Scientist: This site on D-aminoacyl-tRNA deacylase is mostly strands and loops, where small hydrophobic side chains lie among charged groups and exposed backbone. How does a nanobody cover the greasy parts while still giving the polar ones hydrogen-bond partners?

The target is: MRLVVQRVLEAGVRVDDTPVATIGTGLLVLAGFGKDDDETLPDSRRWNAMCDKLIDLRIFPDAEGRMNRSLREHGGEVLLVSQFTLYADLRRGRRPSFQTAAPPDTARNLYERLVHDIDARLPGRVSSGIFGALMHVSLINWGPVTLCLDDAELFPEASVAG

The starting nanobody is: QVQLVESGGGLVQAGGTLKLSCAASGSISSAPLMAWYRQAPGKQRELVASINSRGRTIYADSVKGRFTISKDNAENTLYLRMNSLKPEDTAVYYCKALYREDGEVEGYWGQGTQVTVSS

Computed backbone of the complex, before any changes:
């Protein structure tokens, strides 16, 4: 699982020129799943650790402008957008390969579970795109602040069962 | 191949109430998004409200607190309840739905229903 996280003043998603989601200050999160991610991933410790880390990262300014507040403390919103291209393989030629991304049905189920699990942590503060749609994503990056989170890199021993 | 048919438009006095319906030929329970748009003469079509499959809603600022979007999955119908109507709400109102077909998301429009609010 890979997340690209941007701190935003606002963000939104349009599909076929229709607004599907809009948020004020908070996080825009692009989420992708790899070919080795399956339906058991949401029951894992590393899944829960990734969800908790997203919400509790201290990347929002305090009264003195230092990054000492989490999303939870800031009171901001989350816009979750599926992005399978986070699993692009760029090592061969100039054409990206996406064979390392999860199959569409698996990726949709995992994405929908992620929306549910973040909403459970931040009730009423989570918006989502439409999986598989051509999405126009708008944002004002606040800072800028952009982070790349990879669960296998962040929690390697928590994710290995054997 | 999805058909959307709006009804419930008409002439109403300022301050009045109307309820628009949009009957869909495809199941709305699985539609990722449904919406109401409107177009006044000489203006661009604009979003009025949208509702997603999880029941989350978006409203245009001009209608917040006055309009309510809802859907009835059993009746396969999208609704827009419009309260405290103003002359500036006069427009043709369109139903829009996004459906998932063969892994792709496709948009469909109704033909519209006229709403006229007299002062």
């Amino acid at each position: 699982m890979r997340l690209v996280v941007q701190r935003v003043l606002e963000a939104g998603v349009r599909v076929d020129d229709t607004p599907v989601a809009t948020i004020g200050t908070g996080l825009l999160v692009l989420a992708g799943f790899g070919k080795d991610d399956d339906e058991t991933l949401p029951d894992s410790r590393r899944w829960n650790a990734m969800c908790d880390k997203l919400i509790d990262l201290r990347i929002f300014p305090d009264a003195e402008g230092r990054m000492n507040r989490s999303l939870r403390e800031h009171g901001g919103e989350v816009l979750l957008v599926s992005q399978f291209t986070l699993y692009a393989d760029l090592r061969r030629g100039r054409r990206p390969s996406f064979q390392t991304a999860a199959p569409p049905d698996t990726a949709r189920n995992l994405y929908e579970r992620l929306v549910h699990d973040i909403d459970a942590r931040l009730p009423g503060r989570v918006s989502s795109g439409i999986f598989g749609a051509l999405m126009h994503v708008s944002l004002i990056n606040w800072g800028p602040v952009t982070l790349c989170l990879d669960d296998a890199e962040l929690f390697p021993e928590a994710s290995v069962a054997g | 191949q999805v058909q959307l048919v709006e009804s419930g438009g008409g002439l109403v006095q300022a301050g009045g109430t109307l309820k628009l319906s949009c009957a869909a030929s495809g199941s709305i329970s699985s539609a990722p998004l449904m919406a109401w748009y409107r177009q006044a003469p000489g203006k661009q079509r604009e979003l009025v409200a949208s509702i997603n499959s999880r029941g989350r809603t978006i409203y245009a600022d001009s209608v917040k607190g006055r309009f309510t979007i809802s859907k009835d999955n059993a009746e396969n119908t999208l609704y827009l309840r419009m309260n405290s109507l103003k002359p500036e709400d006069t427009a043709v109102y369109y139903c829009k739905a996004l459906y998932r077909e063969d892994g792709e998301v496709e948009g469909y429009w109704g033909q519209g229903t006229q709403v006229t609010v007299s002062s």

Colleague: We can compare each mutant with the reference, meaning the best design so far. All structures and binding outcomes here are predictions, untested by experiment. Numbering runs sequentially along each chain, with no antibody scheme, and edits are always in the binder.

Scientist: In CDR2, R54 forms a salt bridge with target D119, and I58 lies along target P19 to T22. In CDR3, R100 rests against target R108 and hydrogen-bonds to the F131 backbone. What is the net effect of R54→H + I58→D + R100→T?

Colleague: A predicted net loss in binding. None of the new residues keeps a steady contact, and binder S50 loses its bond to the target P19 backbone. The blame can't be divided among the edits.

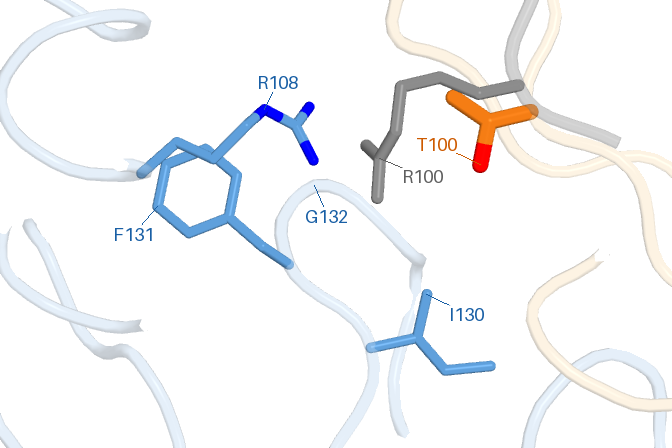
R100→T near target R108, I130, F131 and G132, with the old side chain gray, the new one orange and target residues blue. Each close-up shows one of several predicted models, with close polar atoms joined by dashes; the text goes by what most predictions agree on, which may be fewer bonds.

Scientist: S50 makes that bond to target P19 from CDR2. Might the S50→G mutant bind more poorly?

Colleague: Yes, poorer binding is expected. Glycine has no steady contact, which suggests that the serine hydroxyl helps anchor the binder to the strand.

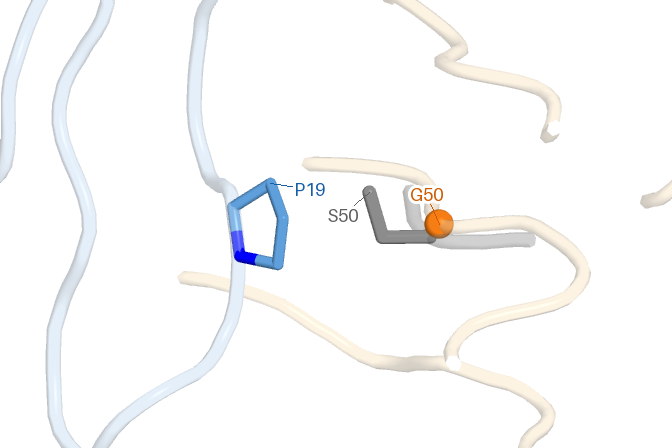
S50→G beside target P19.

Scientist: R56 in CDR2 only grazes target G124 and V126, while R100 meets target R108 and F131. Is binding worse or better with R56→K + R100→Y?

Colleague: Better, by prediction, so this becomes the reference. K56 hydrogen-bonds to the backbone of target G124 and V126. Y100 keeps the arginine's contacts without putting a positive charge beside target R108. The new bonds, the relief of repulsion or both could be responsible.

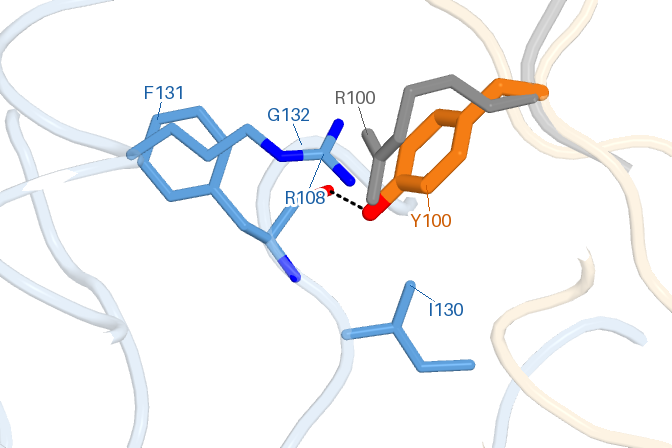
R100→Y near target R108, I130, F131 and G132.

Scientist: L98 in CDR3 touches target V15. Does L98→F improve binding, or is it a liability?

Colleague: It improves predicted binding and is carried forward. F98 covers target V15, D16 and T18, while binder L33 reaches target I130 and Y100 gains a hydrogen bond to target R108. The broader ring may fit the strand better in this setting.

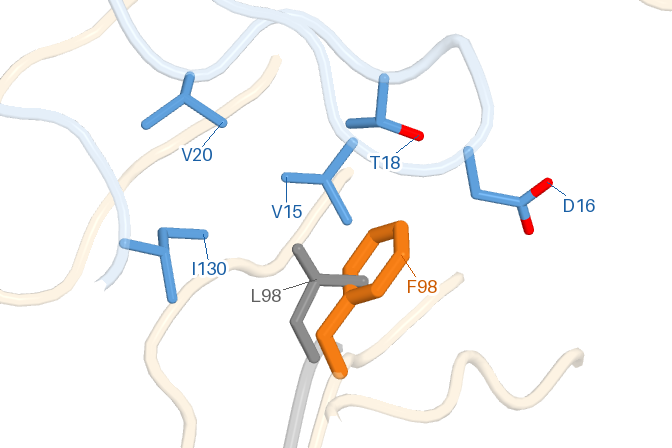
L98→F among target V15, D16, T18, V20 and I130.

Scientist: L33 in CDR1 now nestles against target T18, V20 and I130. Following L33→F, how does the binder compare with the reference?

Colleague: It is predicted to bind worse. F33 keeps V20 and I130 but leaves T18, and the pose shifts. Binder Y37 loses its bond to target T18, and binder L47 and S50 let go of target P19. The ring is probably too bulky here.

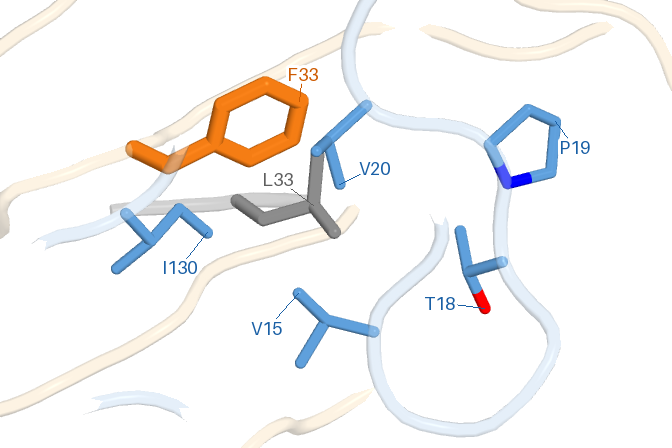
L33→F among target V15, T18, P19, V20 and I130.

Scientist: E106 in CDR3 has no steady target contact. What is the net effect of E106→K?

Colleague: No net effect is predicted, and the reference stays. Lysine finds no partner either, which may be why the charge reversal is tolerated. Binder Y100 loses its hydrogen bond to target R108 at no evident cost.

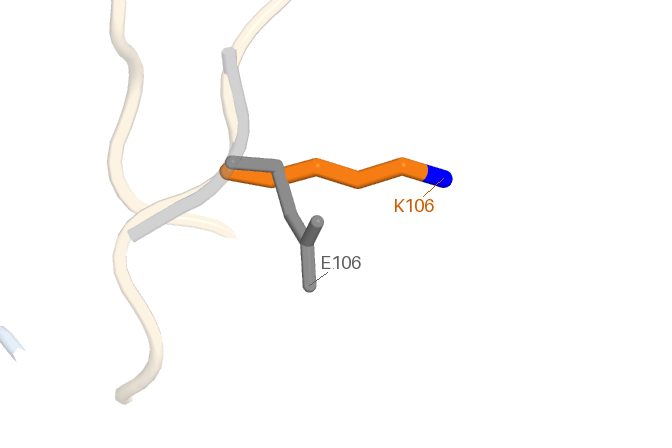
E106→K, with no target residue close enough to draw.

Scientist: I58 currently rests on target P19 and A21. Might I58→L be expected to bind more poorly?

Colleague: Yes, far poorer binding is expected. L58 merely brushes target T22, binder S50 loses its backbone bond, and binder L33 leaves target T18. The two side chains are isomers, so isoleucine's branching near the backbone seems to matter for the fit.

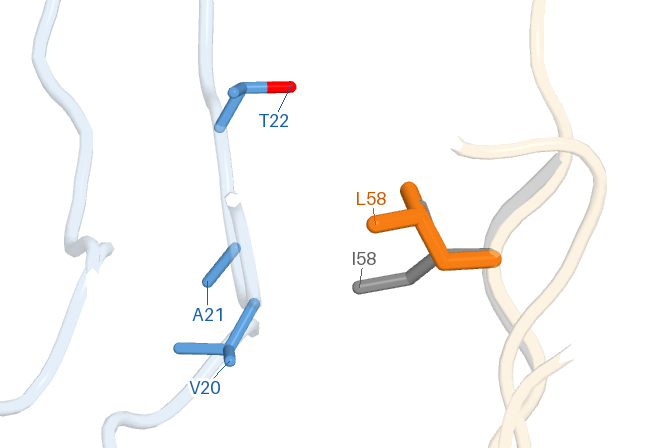
I58→L near target V20, A21 and T22, with the old binder laid onto the new pose.

Scientist: In the reference, R54 touches target V115 and bonds to S128, K56 now only skims target G124 and V126, and G107 in CDR3 has no steady contact. Is binding worse or better with R54→S + K56→Q + G107→A?

Colleague: Better in the model, and all three edits are kept. Q56 hydrogen-bonds to the target V126 backbone and to S127, which it also lies against. S54 has no steady contact, and A107 just reaches target D16. Glutamine's amide can both donate and accept hydrogen bonds, which plausibly suits this strand, but its share isn't isolated.

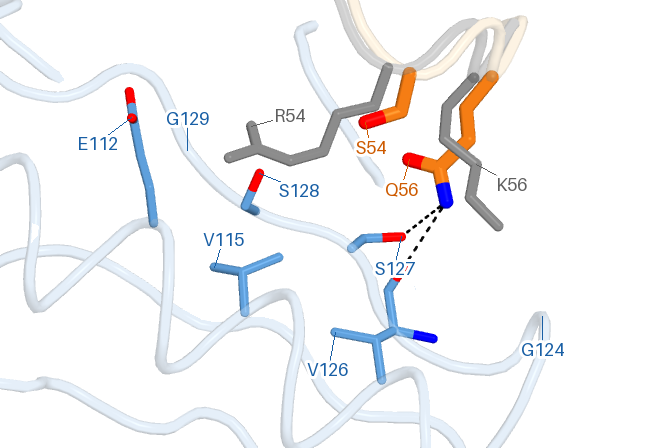
K56→Q and R54→S near target E112, V115, G124, V126, S127 and S128.

Scientist: With L33 on target T18, V20 and I130, and Q56 bonded to target V126 and S127, does L33→F + Q56→I improve binding, or is it a liability?

Colleague: It's a large predicted liability. I56 trades those bonds for contact with target V115 and D119. The pose shifts, and binder Y37, L47 and S50 suffer the same losses as with F33 alone. Removing the amide probably compounds the crowding.

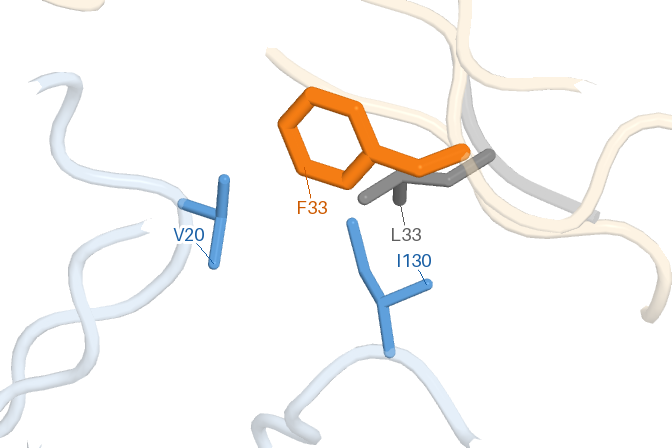
L33→F near target V20 and I130, with the old binder laid onto the new pose.

Scientist: Take the same L33 and Q56 contacts, along with I58 on target P19 and A21. How does L33→P + Q56→G + I58→M compare with the reference?

Colleague: It is expected to bind far worse. P33 loses target T18, G56 has no steady contact, and M58 touches target P19 and T22. In the binder, P32 also leaves target I130, and N52 loses its bond to the target V20 backbone. The damage looks widely spread.

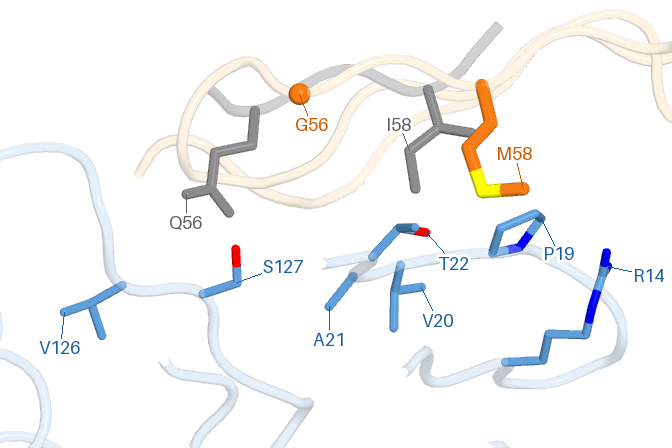
I58→M and Q56→G near target P19, A21, T22, V126 and S127.

Scientist: In CDR1, P32 sits against target I130 and A35 scarcely reaches target T18. What is the net effect of P32→H + A35→L?

Colleague: A large net loss in computed binding. H32 bonds to target E112 and L35 meets target V20, but the pose shifts, taking binder L33 off target T18 and V20 and breaking the bond from binder S50. The larger side chains may push the binder out of register.

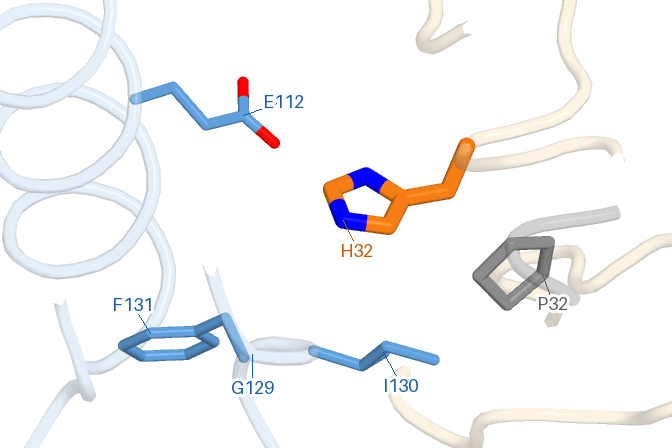
P32→H near target E112, G129, I130 and F131.

Scientist: L33 covers target T18, V20 and I130, S50 bonds to target P19, and Y100 engages target R108 and F131. Might L33→M + S50→F + Y100→D bind more poorly?

Colleague: Yes, far poorer binding is expected. No reliable placement on the target emerges, so there are no new contacts to explain the result. Changing three contact points together may simply remove too much support.

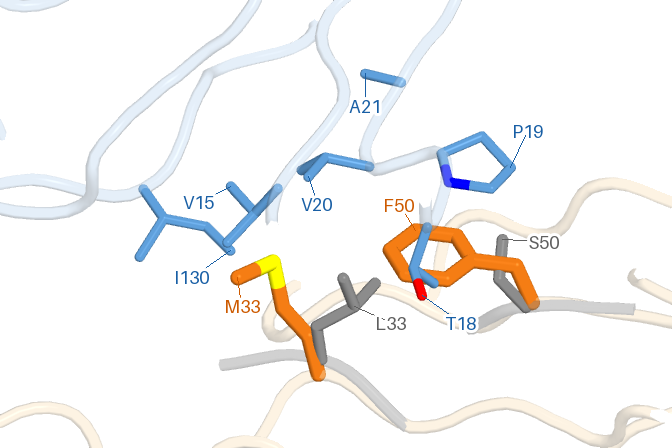
L33→M and S50→F near target T18, P19, V20 and I130, with the mutant laid onto the earlier design's pose.

Scientist: N52 in CDR2 bonds to the target V20 backbone, Q56 holds target V126 and S127, and F98 covers target V15, D16 and T18. Is binding worse or better with N52→Q + Q56→K + F98→Y?

Colleague: Much worse, as modelled. Q52 keeps the V20 bond, while K56 keeps only the bond to V126. Y98 hydrogen-bonds to target V15, D16 and T18, but binder K96 loses its hydrogen bonds to the latter two. The added hydroxyl may compete with that lysine, though the other edits could also contribute.

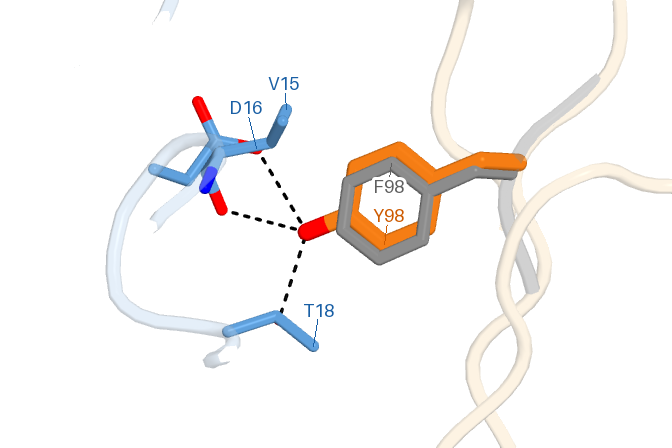
F98→Y beside target V15, D16 and T18.

Scientist: Starting from those same three residues and their contacts, does N52→Q + Q56→R + F98→L improve binding, or is it a liability?

Colleague: It's predicted to be a severe liability. Q52 adds bonds to target S128, R56 lies against target V126 and S127 without hydrogen bonds, and L98 touches only target V15. This mutant and the previous one share a longer amide at 52 and a positive charge at 56, so either may be at fault.

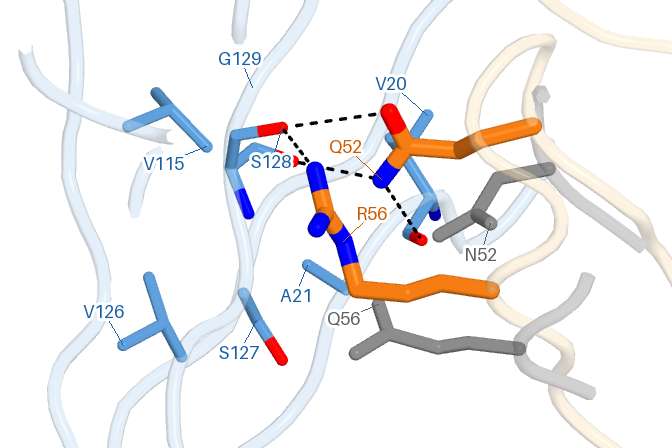
Q56→R and N52→Q near target V20, A21, V126, S127 and S128.

Scientist: F98 spans target V15, D16 and T18. Following F98→L alone, how does the binder compare with the reference?

Colleague: It is predicted to bind comparably, and F98 stays. Leucine touches only V15, while binder L33 gains target P19 and binder Y37 bonds to the target D17 backbone, perhaps compensating. The ring's earlier advantage apparently depends on context, and the previous mutant's loss points toward 52 or 56.

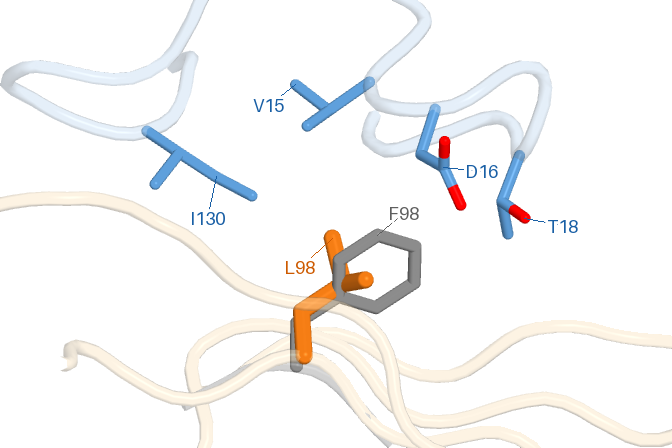
F98→L near target V15, D16, T18 and I130.

Scientist: G103 in CDR3 makes no lasting contact with the target. What is the net effect of G103→S?

Colleague: Essentially none in the prediction, so the reference stands. Serine only grazes target G132, probably too lightly to matter.

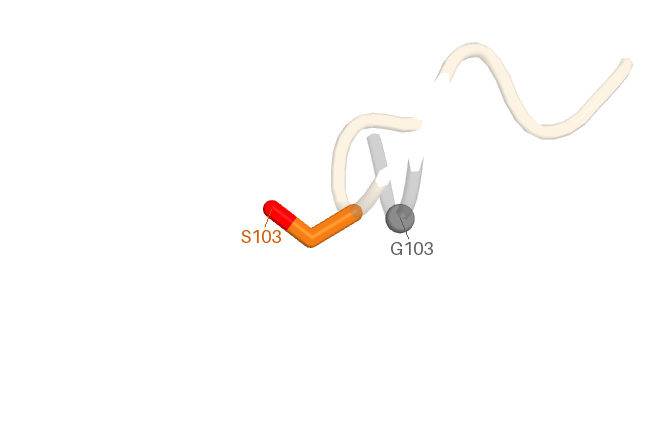
G103→S, with no target residue near enough to show.

Scientist: L33 lies against target T18, V20 and I130. Might L33→N be expected to bind more poorly?

Colleague: Yes, much poorer binding is expected. N33 retains only V20, and binder N52 loses its backbone bond there. Asparagine is near leucine in size but polar, so this patch seems to need hydrophobic cover as well as a good fit.

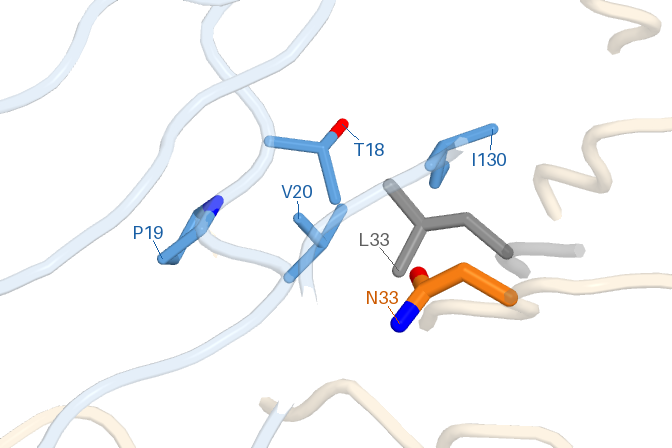
N33 replacing L33 among target T18, P19, V20 and I130.

Scientist: Which design comes out best overall?

Colleague: The one carrying R54→S + R56→Q + L98→F + R100→Y + G107→A. It is predicted to bind far better than the starting nanobody, and its interface is modelled with confidence.

Its sequence is: QVQLVESGGGLVQAGGTLKLSCAASGSISSAPLMAWYRQAPGKQRELVASINSSGQTIYADSVKGRFTISKDNAENTLYLRMNSLKPEDTAVYYCKAFYYEDGEVEAYWGQGTQVTVSS

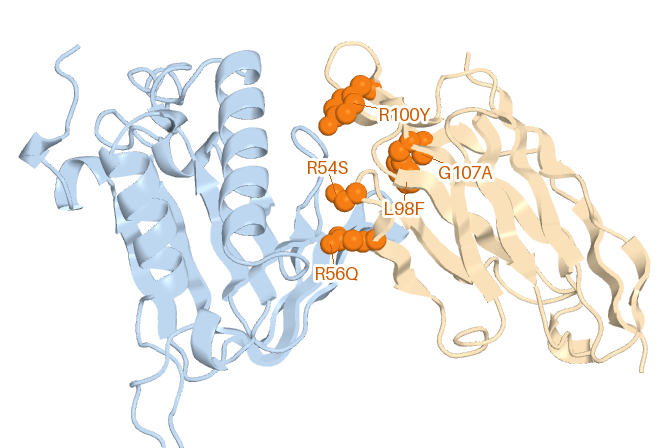
The whole final complex, with the target pale blue, the binder pale orange and side chains that differ from the start as orange spheres.

Scientist: So what does this target want from a binder?

Colleague: The predictions favor closely fitted hydrophobic side chains, flanked by hydrogen bonds, along target V15 to A21. Binder position 33 favors leucine over a ring or an amide, 58 favors isoleucine even over leucine, and 98 takes phenylalanine, with leucine comparable in the final setting. Binder S50 and N52 bond to the strand's backbone, framework Y37 and L47 meet target T18 and P19, and binder K96 forms a salt bridge with target D16.

Around that core, the favored design places a neutral amide at 56 against target V126 and S127, and an uncharged aromatic at 100 beside target R108, though neither edit is tested alone. Binder P32 and V105 cover target I130 and A133, while 103 and 106 tolerate the edits tried.

The predictions argue against removing the hydroxyl at 50, enlarging 32 and 35 together, or combining glutamine at 52 with a positive charge at 56. They favor preserving the fit along the strand, since several mutants gain new contacts and still fare worse.